# Design review: a minibinder against a Hyphomonadaceae amine oxidase domain-containing protein

Target sequence: MTERIAIIGAGLAGLSAARALTAAGHTPVVFEKSRGLGGRLATRRTEFGPIDHGAPGIPENVAIDGEAWPGADASMRQTGLPGVSALARKLSDGLEIRTQVEVQPLMRAGAAWALTDQAGASLGVFDRVLVTAPPVQAAALTAADAGLAAEVETAEMSPLWTLLLAFADPTGLEQEVLPLEGALSKAIPMLAKPGQTGLERWTVHASEAWSEANLELKKDDAAQALFDAFREQADVPGEPDYLAAHRWRYARVRTPLGRPFVANAEASLIAGGDWALGDLASHAIESGKAMAAHVLDAAG

Starting binder sequence: NEKIEALLKELLEYYKKFIYAVKILIKIIKTGDSEHSSELAESMINIMEYYIRKMEKTIKKIEEAIKEEIKKQ

Computed backbone of the complex, before any changes:
């Protein structure tokens, strides 16, 4: 019988690990607590059109075959249409993914691990579990192995507030990525994506410092504050027809793990993700592939 | 203060998770007939200890946030 493998998290690291294991003849099950895939490559659907409310793209050197975006900055040379979440869907083809399943802290069952969902119902017993959630969540999930959980806790993330805007009438602003300063870092127009159509829509990133200082603001207050800053810096005329903010508590990597993953001695429990190596989509993919390779070496 | 309120909510969430872990441990002890009962119990104890540490850290953050708030007044 082939080993039963679970992967917790459907971000780039988890999907990349699942693809590598599937290509090697395994059938891993990916569990994702949210409705969607891709983690921070997220798209919010609005009545005004889709708005990429996390990272609107990824670097050119990531081998994901996304839509080219040559006019964007180096971090966004590839994207997805109609939203960046399309990149995650490309990676998910042929994978067994169960969304809206919040896996609870793992329990050891002999050489294997017992998984339960948010209601306490069994999800099964798995010979190997790859945990790709952010460090705080990964440490909780792996807490039955205190040593491994402690290693995971050495990684640190920093937050990001993002502002989502739509305008029924064009503002006249140049539809290009705008570097910003102070409370903000940049503004990203959805219409600057090649092939994007529809109403004018923007994603504005707060600075790291502003995001940390204001992490616990209510979303409506953050939205208003970020819009006031954006209006002042870019001379935005009028009011938006859609105004919202999104809080990413674990957006950027402040202190990486410093290696592609951590694992227990028998390679039955492995933790990694973009936070293991650094701040780029390529780091998430590298971690995911390294975790899969580690499993394949141990299995065989 | 929004920071203090968020920390108190975080503390409450860790407490709920700790209590859930205790309930699972009680169930494991009562059934006691699983092939892996001892390992499941050990897992739950480690999980409980993890949440105790998180609660302690959060309480320290709350103390610091309260001291900062009083200092501003």
């Amino acid at each position: 019988m082939t080993e039963r493998i679970a992967i917790i998290g459907a971000g780039l690291a988890g999907l990349s690990a699942a693809r590598a294991l599937t290509a090697a003849g395994h059938t891993p099950v990916v569990f994702e607590k949210s409705r969607g895939l891709g983690g921070r490559l997220a798209t919010r659907r609005t009545e005004f059109g889709p708005i990429d409310h996390g990272a609107p793209g990824i670097p050119e050197n990531v081998a994901i075959d996304g839509e080219a975006w040559p006019g964007a900055d180096a971090s966004m040379r590839q994207t997805g249409l109609p939203g960046v979440s399309a990149l995650a869907r490309k990676l998910s083809d042929g994978l067994e993914i169960r969304t809206q399943v919040e896996v609870q802290p793992l329990m050891r069952a002999g050489a294997a691990w017992a998984l339960t969902d948010q209601a306490g119902a069994s999800l099964g017993v798995f010979d190997r579990v790859l945990v790709t959630a952010p460090p705080v969540q990964a440490a909780a999930l792996t807490a039955a192995d205190a040593g491994l959980a402690a290693e995971v806790e050495t990684a640190e993330m920093s937050p990001l507030w993002t502002l989502l805007l739509a305008f029924a009438d064009p503002t006249g602003l140049e539809q290009e990525v705008l570097p910003l300063e102070g409370a903000l870092s940049k503004a990203i127009p959805m219409l600057a994506k090649p092939g994007q159509t529809g109403l004018e829509r923007w994603t504005v990133h707060a600075s790291e410092a502003w995001s940390e200082a204001n992490l616990e603001l209510k979303k409506d207050d953050a939205a208003q504050a970020l819009f006031d800053a954006f209006r002042e810096q870019a001379d935005v005329p009028g009011e938006p027809d859609y105004l919202a903010a999104h809080r990413w508590r674990y957006a950027r990597v402040r202190t990486p793990l410093g290696r592609p993953f951590v694992a227990n001695a028998e390679a039955s429990l492995i933790a990694g993700g973009d936070w293991a190596l650094g701040d780029l989509a390529s780091h998430a993919i590298e971690s995911g592939k390294a975790m899969a390779a580690h499993v394949l070496d141990a299995a065989g | 203060n929004e920071k203090i309120e968020a920390l108190l909510k975080e503390l409450l969430e860790y407490y709920k998770k700790f209590i859930y872990a205790v309930k699972i441990l009680i169930k494991i002890i009562k059934t006691g007939d699983s092939e892996h009962s001892s390992e499941l119990a050990e897992s739950m104890i480690n999980i409980m200890e993890y949440y105790i540490r998180k609660m302690e850290k959060t309480i320290k953050k709350i103390e610091e946030a309260i001291k900062e708030e009083i200092k501003k007044q």

The site on this amine oxidase domain-containing protein comprised a short strand and its flanking loops (Q104 to G110), an alanine-rich patch (A139, A140, A143 and A144), and residues including Q118, E153 and E216. The binder had 73 residues, so every residue numbered above 100 here belongs to the target.

The binder's second helix supplied most of the starting interface. L40, S43 and M44 gathered around target M107, while N46, I47 and Y50 covered the alanine patch and K54 paired with target E153. Loop residue H36 lay against target A109 and G110, and A6 in the first helix met target E216. All structures and binding changes here were computed, not measured.

## Candidate 1: L40Q, N46F and I47M

With L40Q, N46F and I47M in the second helix, the binder was predicted to bind far worse than the starting design, the first incumbent. L40 had rested on target M107, N46 had hydrogen-bonded to the A144 backbone, and I47 had contacted P105 and A143. The candidate could not be placed reliably, and no one replacement could be blamed.

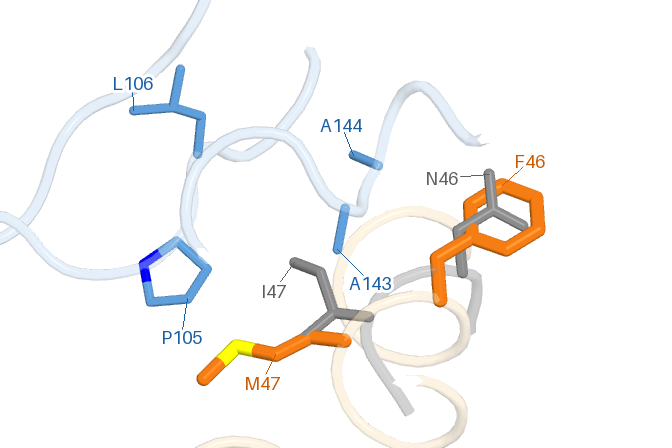
I47M and N46F near target P105, A143 and A144, with old side chains in gray, new ones in orange and target residues in blue. The close-ups each come from a single predicted structure, whose polar contacts are dashed; the text counts only contacts that most of the models share.

## Candidate 2: Y50H

Y50H alone was predicted to bind far worse. The tyrosine had covered target A139, A140 and A143, whereas the histidine version had no dependable binding geometry. A smaller, more polar ring was probably a poor match for those methyl groups.

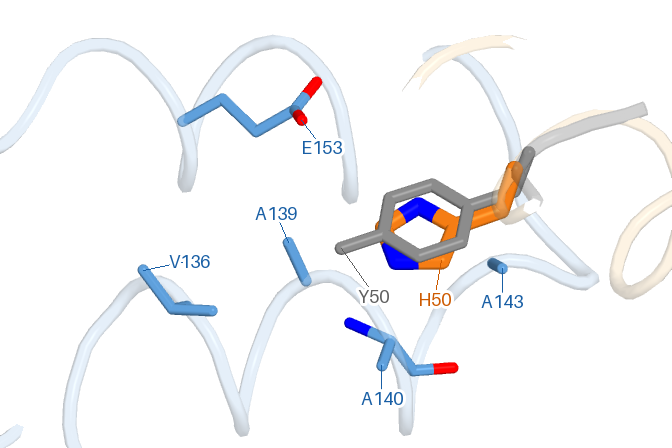
Y50H laid onto the earlier design's pose, beside target A139, A140, A143 and E153.

## Candidate 3: Y50W

Y50W was predicted to bind better and became the incumbent. Tryptophan kept the contacts with target A139, A140 and A143, and also leaned against E153 and hydrogen-bonded to it. The binder's K54 lost its salt bridge to that glutamate. The indole apparently more than compensated, offering a broad face to the alanines and an NH donor to the acid.

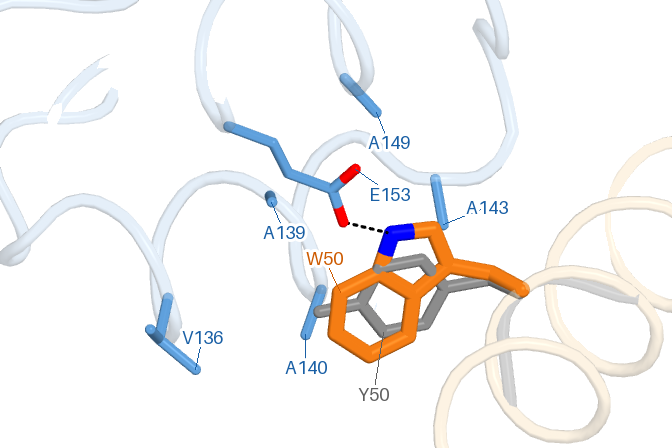
Y50W among target A139, A140, A143 and E153.

## Candidate 4: E2Q, A6N and N46F

Combining E2Q, A6N and N46F gave a candidate predicted to bind much worse than the incumbent. In the first helix, position 2 stayed marginal, and N6 only grazed target E216 where alanine had sat snugly. F46 still met target A144 but lacked the amide that had bonded to its backbone, and binder I47 lost its packing against A143. Any of these losses could have contributed.

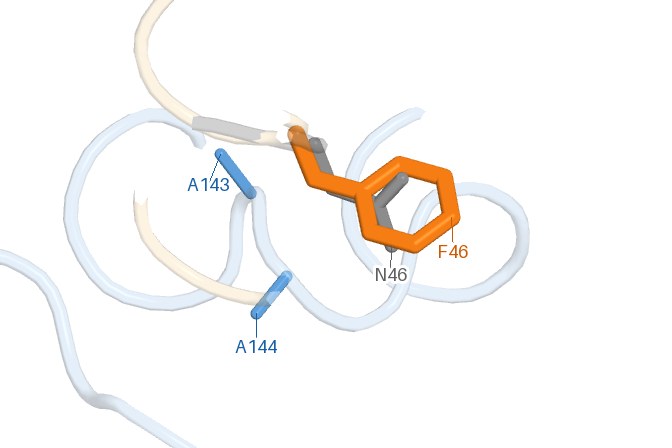
N46F beside target A143 and A144.

## Candidate 5: E2K and I28V

The first-helix pair E2K and I28V was predicted to bind far worse. E2 had brushed target E216 and L217, and I28 had just reached M107; neither new side chain kept a consistent contact. Such faint interactions did not explain so large a decline.

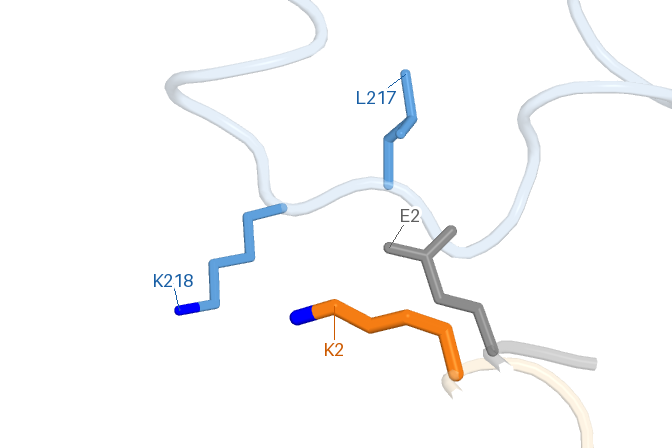
E2K with target L217 and K218.

## Candidate 6: K17N

On its own, K17N was predicted to bind far worse. K17, in the first helix, had only skimmed target E102, and the candidate yielded no trustworthy complex. Lost charge attraction or asparagine's weaker preference for helices might have mattered, but the contacts did not settle the cause.

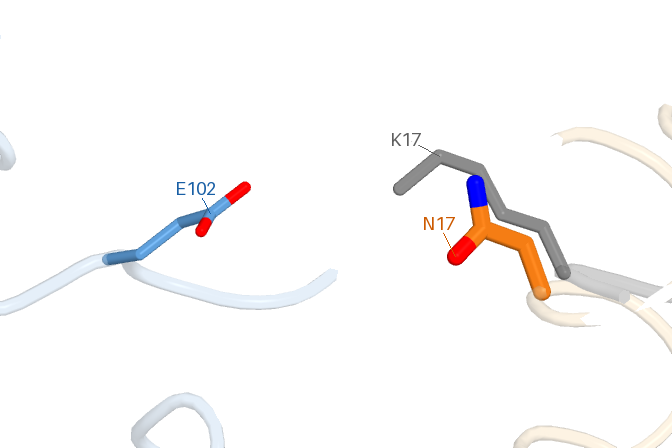
K17N near target E102.

## Candidate 7: Y20H, H36S and W50V

The candidate carrying Y20H, H36S and W50V was predicted to bind far worse, and its position on the target was uncertain. In the incumbent, first-helix Y20 lay loosely by target Q104 and Q118, H36 engaged A109 and G110, and W50 spanned the alanine patch and E153. Valine has neither the indole's reach nor its donor, a plausible cost that could not be separated from the other two replacements.

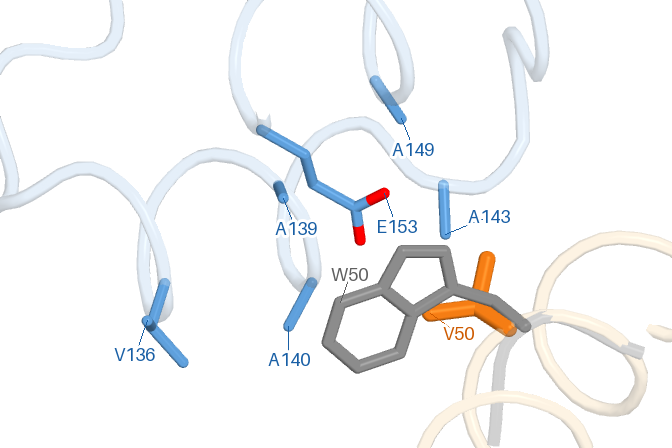
W50V superimposed on the earlier design's pose, with target A139, A140, A143 and E153.

## Candidate 8: V22A, H36Y and W50F

Together, V22A, H36Y and W50F were predicted to bind much worse. First-helix position 22 had no lasting target contact either way. Y36 stayed against target A109 and G110 without histidine's backbone hydrogen bond, and F50 covered the alanines but no longer engaged E153. Binder K54 regained its salt bridge, while L40 lost its packing against M107. Keeping a ring on the alanines was evidently insufficient in this combination.

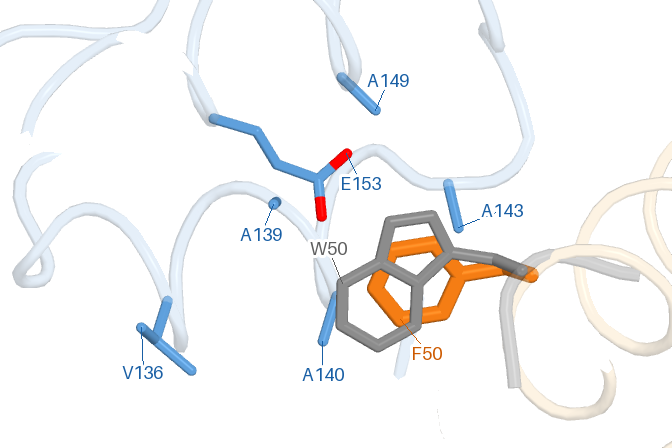
W50F alongside target A139, A140, A143 and E153.

## Candidate 9: Y51L

The second-helix replacement Y51L was predicted to bind worse. Leucine gave up tyrosine's light contact with target P105 and A140, and neighbouring W50 stopped packing against E153. Binder Y20 gained hydrogen bonds to T116 and the D117 backbone, plus contact with G120, without making up the difference. Y51 may have helped seat the helix over the patch.

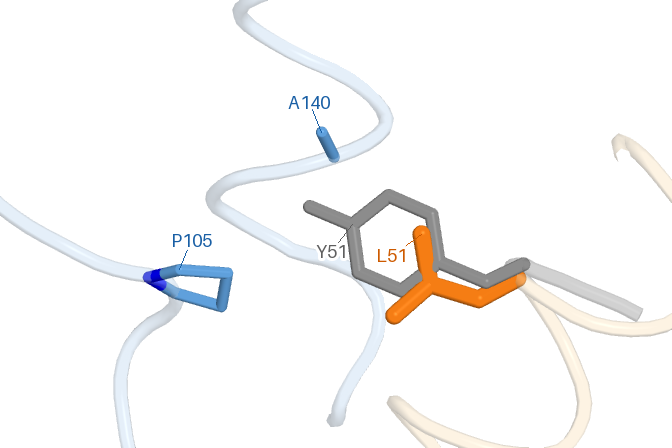
Y51L near target P105 and A140.

## Candidate 10: I28V

Tried alone, I28V was predicted to bind far worse, with no reliable placement on the target. This replacement could therefore have been enough to explain candidate 5. I28 made only glancing contact with target M107, so its extra methyl group may instead have supported the binder's own packing near that methionine.

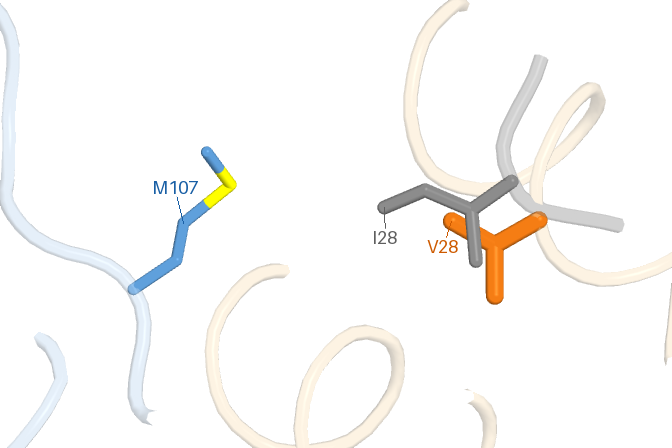
I28V beside target M107.

## Candidate 11: A6N, L40F and S43L

A6N, L40F and S43L produced a binder predicted to bind far worse, for which no convincing arrangement emerged. A6 had rested on target E216, L40 and S43 had both met M107, and S43 had hydrogen-bonded to the R108 backbone. Crowding around the methionine and loss of the serine hydroxyl were plausible causes, though neither was isolated.

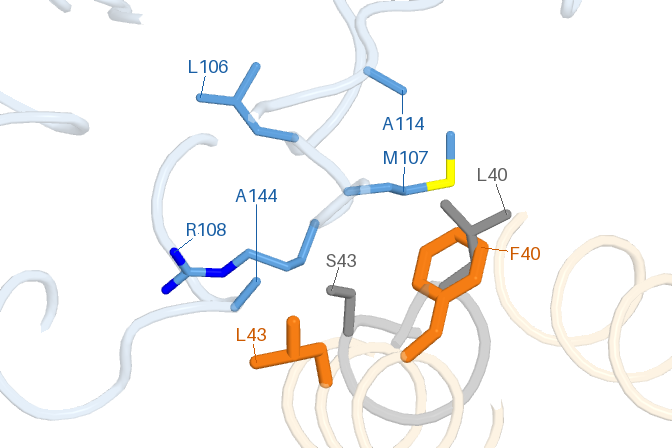
S43L and L40F around target L106, M107 and R108.

## Candidate 12: A6K

With A6K, the design was predicted to bind worse. Alanine had fitted against target E216, whereas lysine hardly touched it and formed no salt bridge despite the opposite charge. This spot seemed to suit a compact side chain that let the helix approach closely.

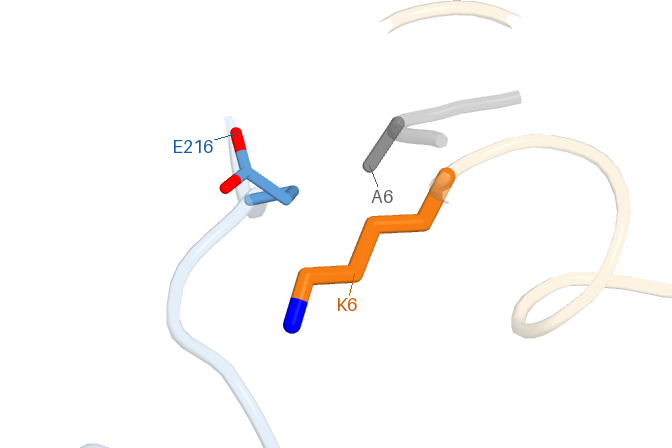
A6K next to target E216.

## Candidate 13: H36Y and E39D

The pairing of H36Y and E39D was predicted to bind better, and both were carried forward with W50. Y36 lay against target A109 and G110, though histidine's hydrogen bond was gone. D39, in the second helix, preserved glutamate's bond to the G110 backbone and added packing against R108. Binder K54 also recovered its salt bridge with E153. The shorter acid may have fitted the strand more closely, but the gain could be assigned only to the pair.

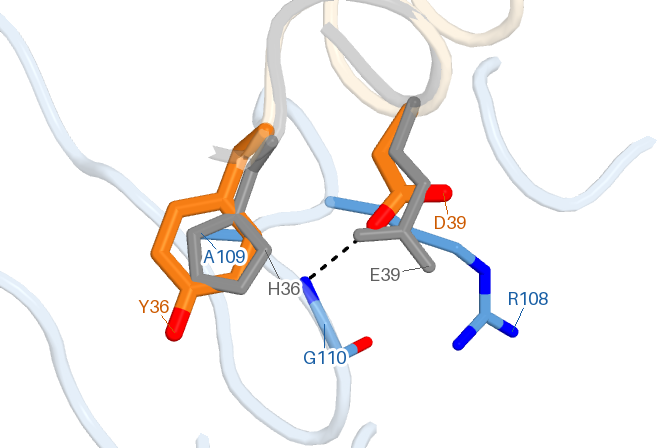
E39D and H36Y with target R108, A109 and G110.

## Candidate 14: Y36M and L40V

Against the new incumbent, Y36M with L40V was predicted to bind worse. Methionine failed to hold the ring's contacts with target A109 and G110, and valine scarcely reached M107. Both replacements thinned the packing along this stretch, suggesting that shape and reach mattered beyond hydrophobicity alone.

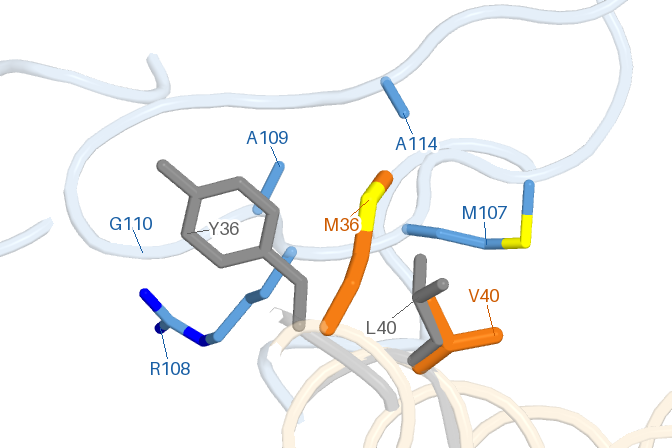
L40V and Y36M along target M107, R108, A109 and G110.

## Candidate 15: Y20K, K54Q and I66V

The combination of Y20K, K54Q and I66V was predicted to bind better and took over as incumbent. Where tyrosine had made only loose contacts, K20 hydrogen-bonded to target Q104 and the Q118 backbone. In the second helix, Q54 surrendered the salt bridge with E153, but binder K57 took it up; position 66 remained off the interface. A flexible donor reaching two acceptors offered a likely explanation, although Y20K was never tested alone.

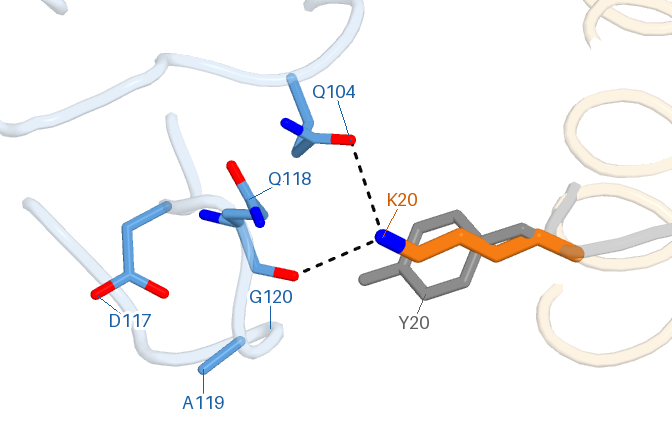
Y20K near target Q104, D117 and Q118.

## Candidate 16: R53K

R53K was predicted to bind about as well as the incumbent, which was retained. The second-helix arginine had no persistent target contact, while lysine formed a salt bridge with E153. Because binder W50 and K57 already engaged that glutamate, another partner may have had little to add.

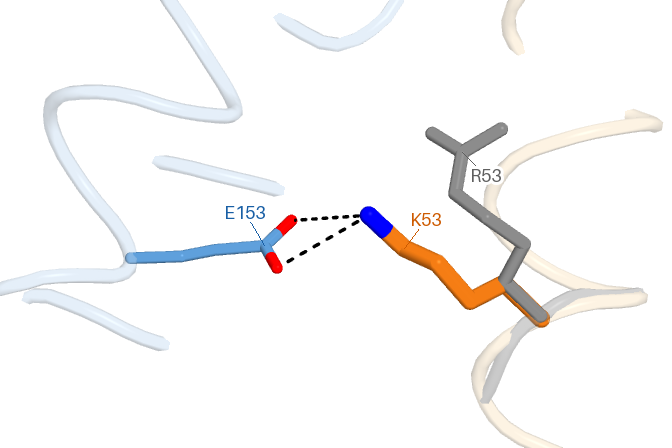
R53K beside target E153.

## Candidate 17: I47Y and K57R

With I47Y and K57R, the binder was predicted to bind far worse. Y47 kept target P105 and A143, added L106, M107 and A144, and hydrogen-bonded to the L106 and L141 backbones. R57 maintained the E153 salt bridge, but binder K20 lost its bonds to Q104 and Q118. The bulky ring may have shifted the binder, gaining local contacts at the expense of the overall fit, though K57R could not be excluded.

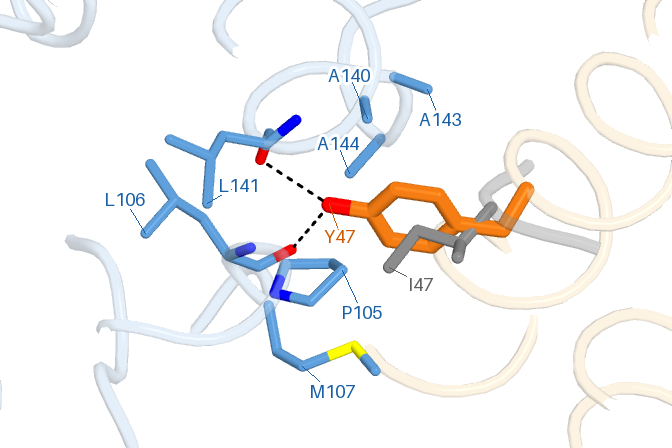
I47Y among target P105, L106, M107, L141, A143 and A144.

## The resulting design and what the target favored

Candidate 15 was the best design overall and was predicted to bind far better than the start, with a confidently modelled interface. It carried Y20K, H36Y, E39D, Y50W, K54Q and I66V.

Final binder sequence: NEKIEALLKELLEYYKKFIKAVKILIKIIKTGDSEYSSDLAESMINIMEWYIRQMEKTIKKIEEAVKEEIKKQ

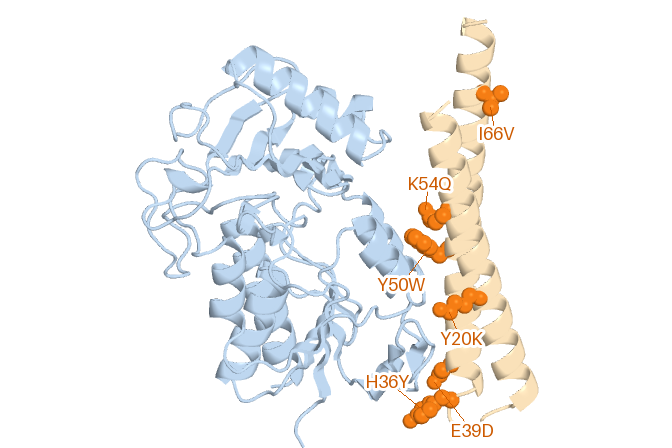
The whole final complex, with the target in pale blue, the binder in pale orange and side chains that differ from the start as orange spheres.

The predictions favored a helix spanning target M107 and the alanine patch. The clearest preference was for tryptophan at binder position 50, a broad ring that could also donate a hydrogen bond to E153. Around it, the best design kept hydrophobic L40, M44 and I47, with small polar S43 and N46 bonding to the target backbone.

At the edges, the predictions favored a small residue at position 6 and, on evidence from combined replacements, a ring at 36, a short acid at 39 and a long donor at 20. K57 supplied a charged partner for target E153, and adding another brought no predicted gain.

The changes to avoid were smaller side chains at 50 and combinations that added bulk at 40, 43, 46 or 47 or reduced packing along the strand. The predictions also favored preserving K17, I28 and Y51: each had little contact with the target, yet a single replacement at any of them worsened predicted binding.